# A nanobody on the helices and loops of a PilT domain protein

The nanobody covered a largely hydrophobic patch of its target, a PilT protein domain protein, where leucine, valine, alanine and phenylalanine side chains lay beside loops bearing acidic residues. All structures and binding effects described here were predicted by computation, and none was measured.

Target sequence: MSRHRPYGRLLLDTHVLLWWLADGPELSGELKDRIDTELEVYVSAATVWELSIKAAAGKVTVPEDFSEVVLDGGVGELPIRLVHAQEAGALPLLHRDPFDRMLVAQARIEGLTLVTRDSAIHAYDVPVLAA

Starting nanobody: EVQLVESGGGLVQAGGSLRLFCAASGFSASNRTRAWLRQAPGKRREWVALILSDGKTYYAKSVKDRFTISRDNAKNTVSLQMNSLKPEDTAIYFCAKDDVVVFPDSDSWGQGTQVTVSS

Folding the sequences together gives this model.
């Protein structure tokens, strides 16, 4: 039987991205290795947008050059396209956070596996890798 | 448990230099992500400097080329060298661990050390 990973082409949700960048204890060593070795790992523009909104509201403190920190980490940028926005708006109202809905839509359209700790995301028809 | 203790603050004249230290206890911090933040009276806490696990460093524009973050894994410390200090640098300085983005209610930082820059 060939060695084949069942999950590839990863999209990190906001918390997973932050935990991975910090190399902190919140992610298992197995998941860190998986993300480190995957050929295609993406972060959505929606994640940076979400954090920027929270920073402007005083809810988080974010480095000024956060986009640079992210890209230097070796993840690919996933821009938001019109088809992503249309799909996100059409999703069933199982999750109300517009940023999480965008991630689900992007993962579905782009054929990505969404890496998240949020169990509510499993209610959508999208591949999920539990963090 | 994990504790972070900032030190090295004080009163300094504009144009002077100061070196802050952050000692960590309760964990082995070899090559861990560390950050410095600051908060001036009546202002929001702001990010100052970041050093990632791989040694890459990032700075706020207001301090770039004047401040240098560095890590000493043998002593389990991180430091912030602050040169060409300005009155605008007056603040309480905090260190943080394992965070690229710092939430207000996080237990990831210490009690802080006061830096006062007189003109």
């Amino acid at each position: 039987m060939s060695r084949h990973r069942p999950y590839g082409r990863l999209l990190l949700d906001t918390h997973v991205l932050l935990w991975w960048l910090a190399d902190g204890p919140e992610l298992s060593g197995e998941l860190k290795d998986r993300i480190d070795t995957e050929l295609e790992v993406y972060v959505s523009a929606a994640t940076v947008w979400e954090l920027s909104i929270k920073a402007a509201a005083g809810k988080v403190t974010v480095p000024e050059d956060f986009s640079e920190v992210v890209l230097d980490g070796g993840v690919g940028e996933l821009p938001i396209r019109l088809v992503h926005a249309q799909e996100a708006g059409a999703l069933p109202l199982l999750h109300r956070d517009p940023f999480d809905r965008m991630l689900v839509a992007q993962a579905r359209i782009e054929g990505l596996t969404l890496v998240t700790r949020d169990s509510a995301i499993h209610a959508y028809d999208v591949p999920v890798l539990a963090a | 448990e994990v504790q972070l203790v900032e030190s090295g603050g004080g009163l300094v004249q504009a144009g002077g230099s100061l070196r802050l230290f952050c000692a960590a206890s309760g964990f082995s911090a070899s090559n861990r992500t560390r950050a410095w933040l600051r908060q001036a009276p009546g202002k929001r806490r702001e990010w100052v400097a970041l050093i990632l696990s791989d040694g890459k460093t990032y700075y706020a524009k207001s301090v770039k080329d004047r401040f240098t973050i560095s890590r000493d894994n043998a002593k389990n410390t991180v430091s912030l060298q602050m040169n060409s200090l300005k009155p605008e640098d007056t603040a309480i300085y905090f260190c943080a661990k394992d965070d690229v983005v710092v939430f207000p209610d996080s237990d990831s930082w210490g009690q802080g050390t006061q830096v006062t820059v007189s003109s």

In the starting model, the binder's CDR3 loop lay across target L18, L21, V60, V62 and F66. CDR1 met target A22, and CDR2 reached target D23, V69 and D72. Each mutant was compared with the parent sequence, meaning the best design up to that point.

## 1. V100Y/F103D

V100Y/F103D was predicted to weaken binding greatly. Binder V100 had rested against target L21, A22 and F66, and F103 against target V60. The mutant could not be placed reliably, perhaps because added bulk or charge suited these nonpolar sites poorly.

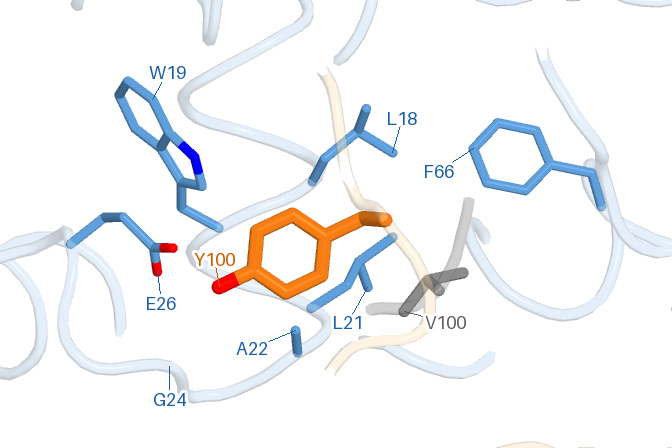
V100Y overlaid on the parent pose, with the old side chain gray, the new one orange and target residues, including L21, A22 and F66, blue. Throughout, dashed lines are the polar contacts of just the one model drawn; a bond that most other predictions lack is treated as absent in the text.

## 2. L52G/S53Y

The calculation strongly disfavored L52G/S53Y. In CDR2, L52 had grazed target L21 and V69, while S53 touched target D23. Glycine may have loosened the loop, or tyrosine crowded it, but no dependable pose emerged.

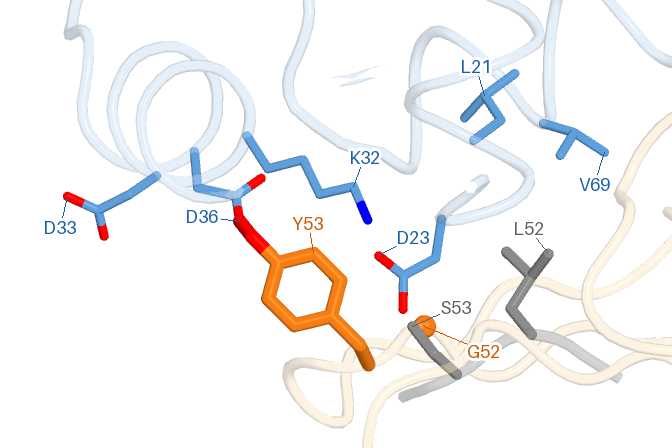
L52G/S53Y with target L21, D23 and V69.

## 3. T33A/K56Y

T33A/K56Y was predicted to diminish binding sharply. Binder T33 and K56 had hydrogen-bonded to the target backbone at A22 and D72, respectively. The substitutions removed the original hydroxyl and amine, and the binding geometry became uncertain.

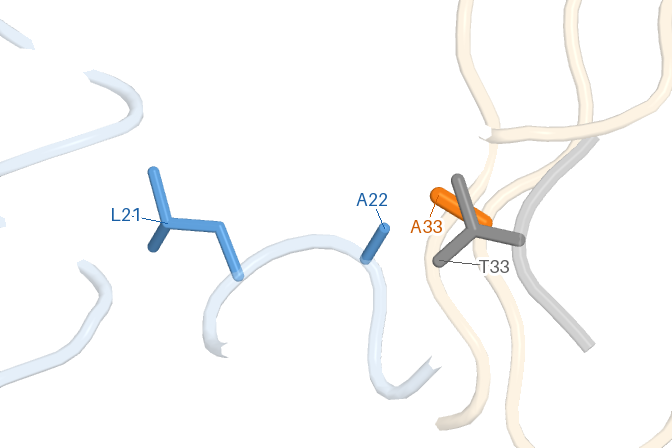
T33A overlaid on the parent pose beside target L21 and A22.

## 4. L50W/Y58F

L50W/Y58F was heavily disfavored by the calculation. Both CDR2 residues had leaned on target V69, and Y58 also hydrogen-bonded to target D72. Tryptophan added bulk and phenylalanine lacked the hydroxyl; either might explain the absence of a credible pose.

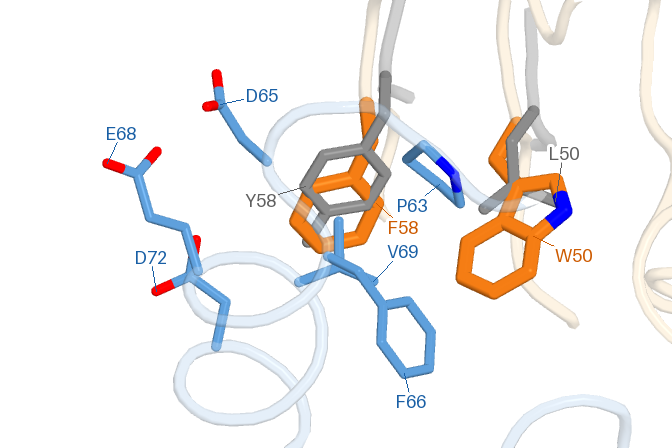
L50W/Y58F with target P63, V69 and D72.

## 5. R32Y/Y59R

R32Y/Y59R was predicted to weaken binding severely. Binder R32 had only brushed target P25, and binder Y59 had no consistent partner. These sparse contacts did not explain why the complex became so poorly defined.

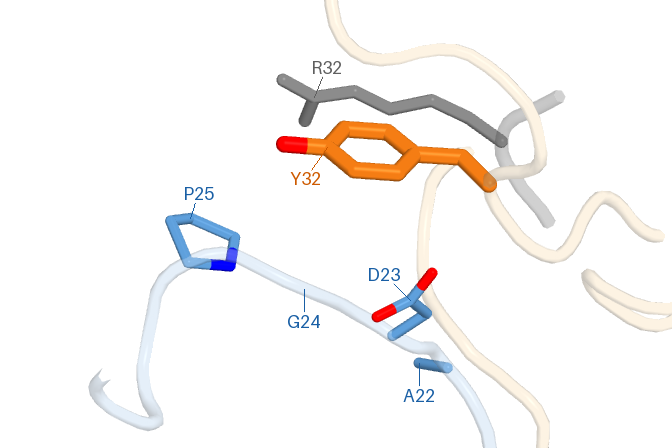
R32Y beside target A22, D23, G24 and P25.

## 6. L50K/S53K

The calculation strongly disfavored L50K/S53K. These CDR2 positions had met target V69 and D23, respectively, and the mutant's placement was unreliable. Although lysine could complement an aspartate, a charge against valine may have been costly.

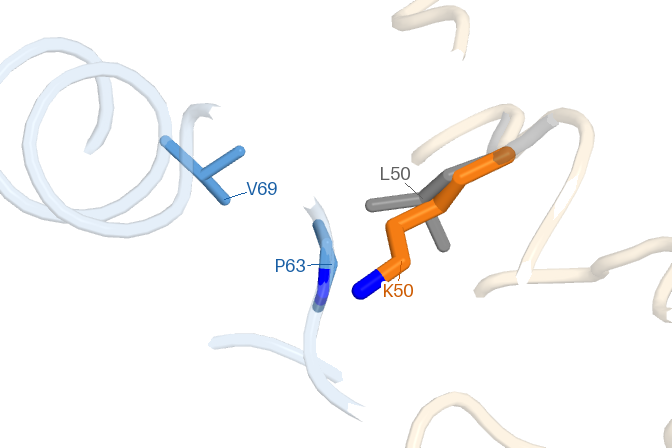
L50K overlaid on the parent pose near target P63 and V69.

## 7. T33D/D98F

For T33D/D98F, predicted binding diminished greatly. Binder T33 had hydrogen-bonded to the backbone of target A22, while D98 skimmed target A22 and P25. Ionized aspartate cannot donate a side-chain hydrogen bond as threonine can, but the model was too uncertain to establish a cause.

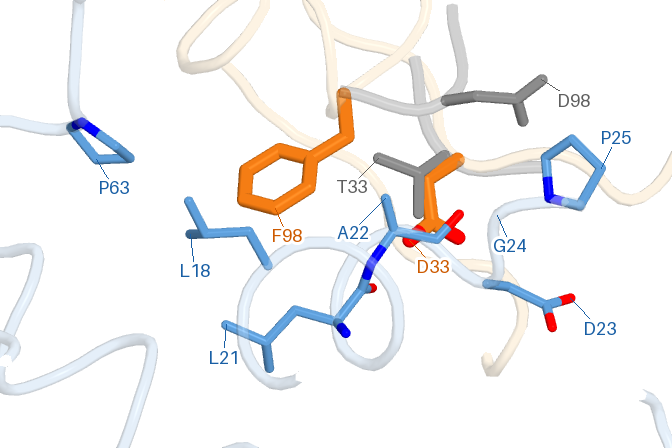
T33D/D98F with target L21, A22 and P25.

## 8. L50P/V102L

L50P/V102L was predicted to weaken binding drastically. Binder L50 had covered target V69, and V102 had paired backbone to backbone with target T61. No trustworthy pose remained, possibly because proline distorted the strand leading into CDR2.

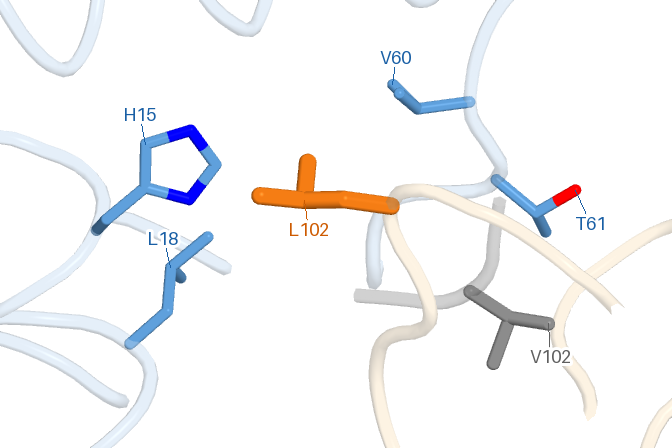
V102L overlaid on the parent pose near target L18, V60 and T61.

## 9. L50W/F103L

L50W/F103L was disfavored by the calculation. The replaced residues had touched target V69 and V60, respectively, and the new contacts could not be assigned. A second loss involving tryptophan suggested limited room at binder position 50, although that substitution was not isolated.

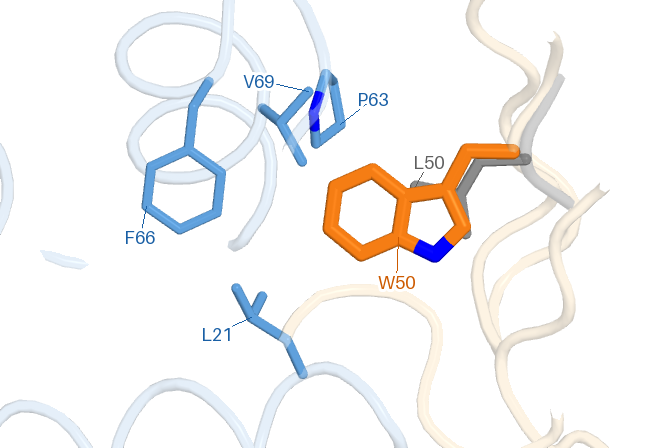
L50W with target L21, P63, F66 and V69.

## 10. D54N/F103I

D54N/F103I left predicted binding essentially unchanged. Binder N54 gained a hydrogen bond to the backbone of target D72, while position 103 traded target V60 for packing and backbone pairing with target T61.

Elsewhere, binder T33 moved its hydrogen bond from target A22 to L21, binder L52 gained target V69, and V101 lost target L18. Gains and losses apparently balanced, and the starting design remained the parent sequence.

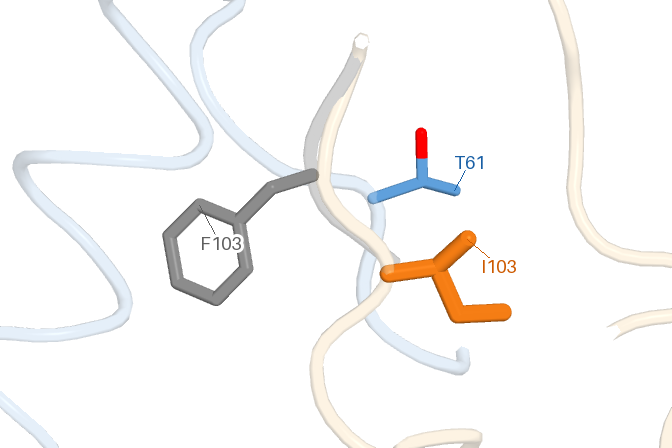
F103I beside target T61, with the old binder overlaid on the new pose.

## 11. V102K/F103H

The calculation heavily disfavored V102K/F103H. This stretch of CDR3 had engaged the backbone of target T61 and lain against target V60. More polar side chains may have unsettled it, though the mutant offered no reliable geometry to inspect.

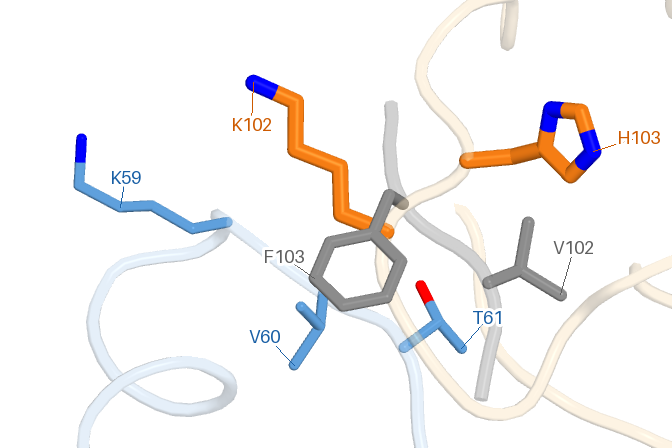
V102K/F103H with target K59, V60 and T61.

## 12. V100F/V101M

V100F/V101M was predicted to diminish binding greatly. Together, the two binder valines had covered target L18, L21, A22, V60, V62 and F66. Their replacements were also hydrophobic yet gave no convincing pose, suggesting that size or shape mattered.

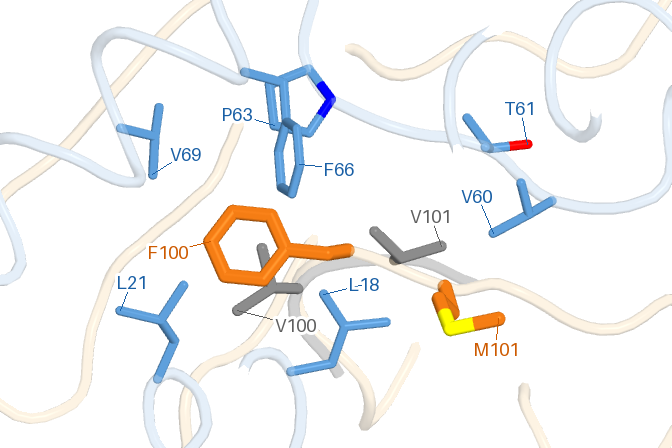
V100F/V101M among target L18, L21, V60 and F66.

## 13. T33A/F103T

T33A/F103T was predicted to strengthen binding and became the parent sequence. Binder A33 stayed against target A22 and formed a hydrogen bond between their backbones, which required no hydroxyl. Binder T103 only grazed target K59 and V60, while binder R32 settled against target P25.

Neither substitution could be credited alone. However, alanine was tolerated here, which cast suspicion on K56Y in the third mutant.

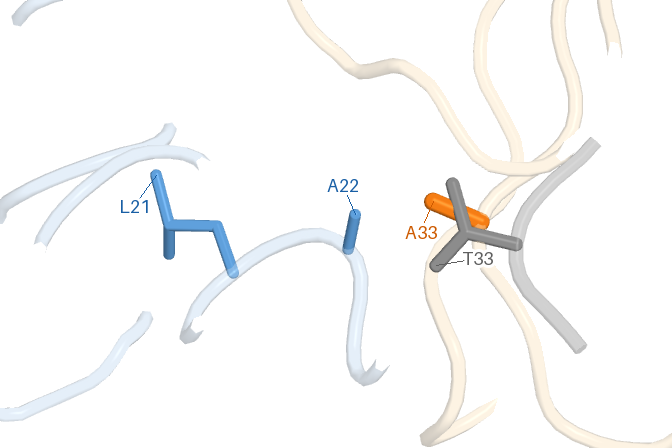
T33A beside target L21 and A22.

## 14. S28T/D99I

S28T/D99I was predicted to boost binding, and both substitutions entered the parent sequence. Where binder D99 had scarcely reached target A22, I99 nestled against target L21, A22 and P63. Replacing a charge with a hydrocarbon plausibly suited this nonpolar patch. Binder position 28 made no steady contact before or after, although its contribution was not separated.

Binder R32 exchanged target P25 for a salt bridge with target E26, S53 gained a hydrogen bond to target D23, and binder R44 lost contact with target G58. In CDR3, V100 left target L21 and gained L18.

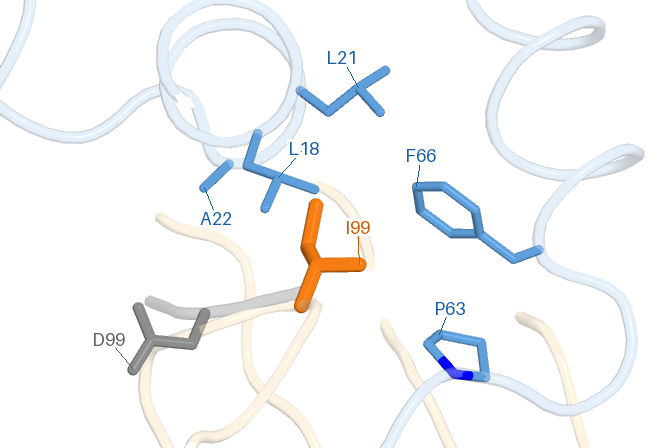
D99I with target L21, A22, P63 and F66.

## 15. V100Y/V102Y

V100Y/V102Y was strongly disfavored by the calculation. In the parent sequence, binder V100 fitted among target L18, L51, V60 and V62, whereas tyrosine kept only L18 and V60. Binder Y102 made fuller contact with target V60 than valine had, but this apparently could not offset a poorer fit at position 100.

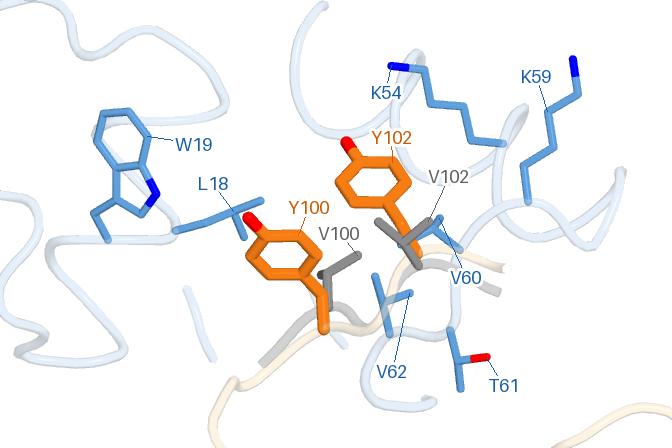
V100Y/V102Y with target L18, K59, V60 and V62.

## 16. Y58F/V100L

Y58F/V100L was predicted to weaken binding greatly. Binder F58 still lay against target V69 and D72 but, lacking a hydroxyl, lost the hydrogen bond to D72. Binder L100 kept target L18, L51 and V62 but missed V60.

The hydrogen bond from binder S53 to target D23 also vanished. These losses seemingly outweighed any relief from separating the like charges of binder D98 and target E26.

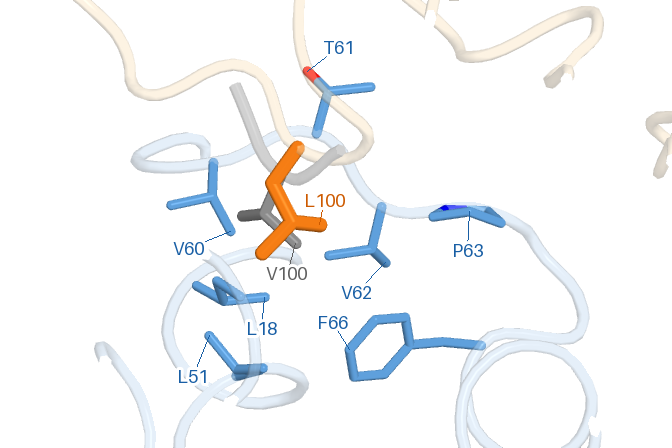
V100L among target L18, L51, V60 and V62.

## 17. I99H/V102L

With I99H/V102L, predicted binding diminished sharply. The more polar binder H99 merely brushed target A22, giving up isoleucine's contacts with target L21 and P63, a likely source of the decline. Binder L102, like valine, hardly reached target K59 and V60. Binder L37 and L50 also lost target T61 and V69, respectively, although D98 no longer sat close to target E26.

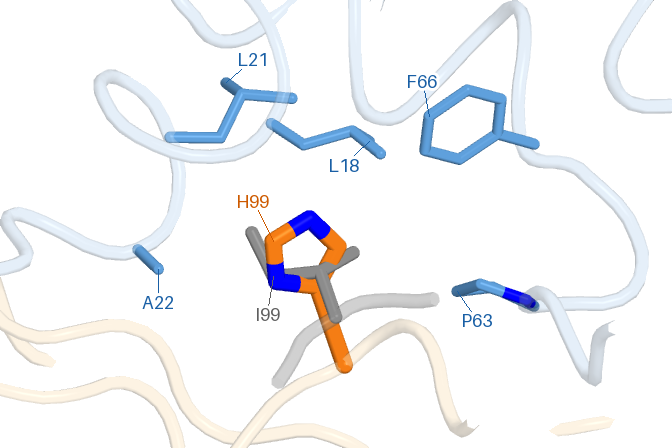
I99H with target L21, A22 and P63.

## What the target wants from a binder

The best design was mutant 14, carrying S28T/T33A/D99I/F103T. The calculation favored it strongly over the start, with moderate confidence in its interface.

Final nanobody: EVQLVESGGGLVQAGGSLRLFCAASGFTASNRARAWLRQAPGKRREWVALILSDGKTYYAKSVKDRFTISRDNAKNTVSLQMNSLKPEDTAIYFCAKDIVVVTPDSDSWGQGTQVTVSS

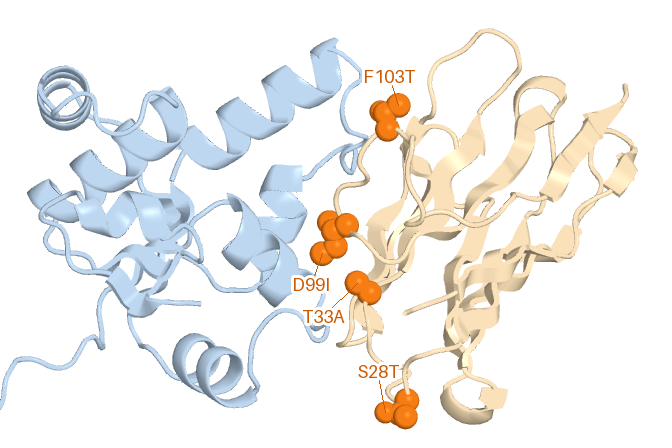
The final complex, with the target pale blue, the binder pale orange and the side chains that differ from the start as orange spheres.

The predictions favored a compact, branched hydrophobic center in CDR3: isoleucine at 99 against target L21, A22 and P63, and valine at 100 among target L18, L51, V60 and V62. Beside them, binder V101 and T103 hydrogen-bonded to the target backbone at G58, K59 and T61.

Around this center, the favored binder placed a small A33 against target A22, an aliphatic L50 on target V69, and hydrogen-bonding K56 and Y58 at target D72. Polar and basic groups met the acidic rim, with binder S53 at target D23, binder R32 at target E26, and framework K61 at target E64 and D65.

The predictions argued against larger side chains at binder position 100, polar ones at 99, replacement of L50 with tryptophan, lysine or proline, and removal of the Y58 hydroxyl. Because every mutant carried a pair of substitutions, these preferences for individual positions remained inferences.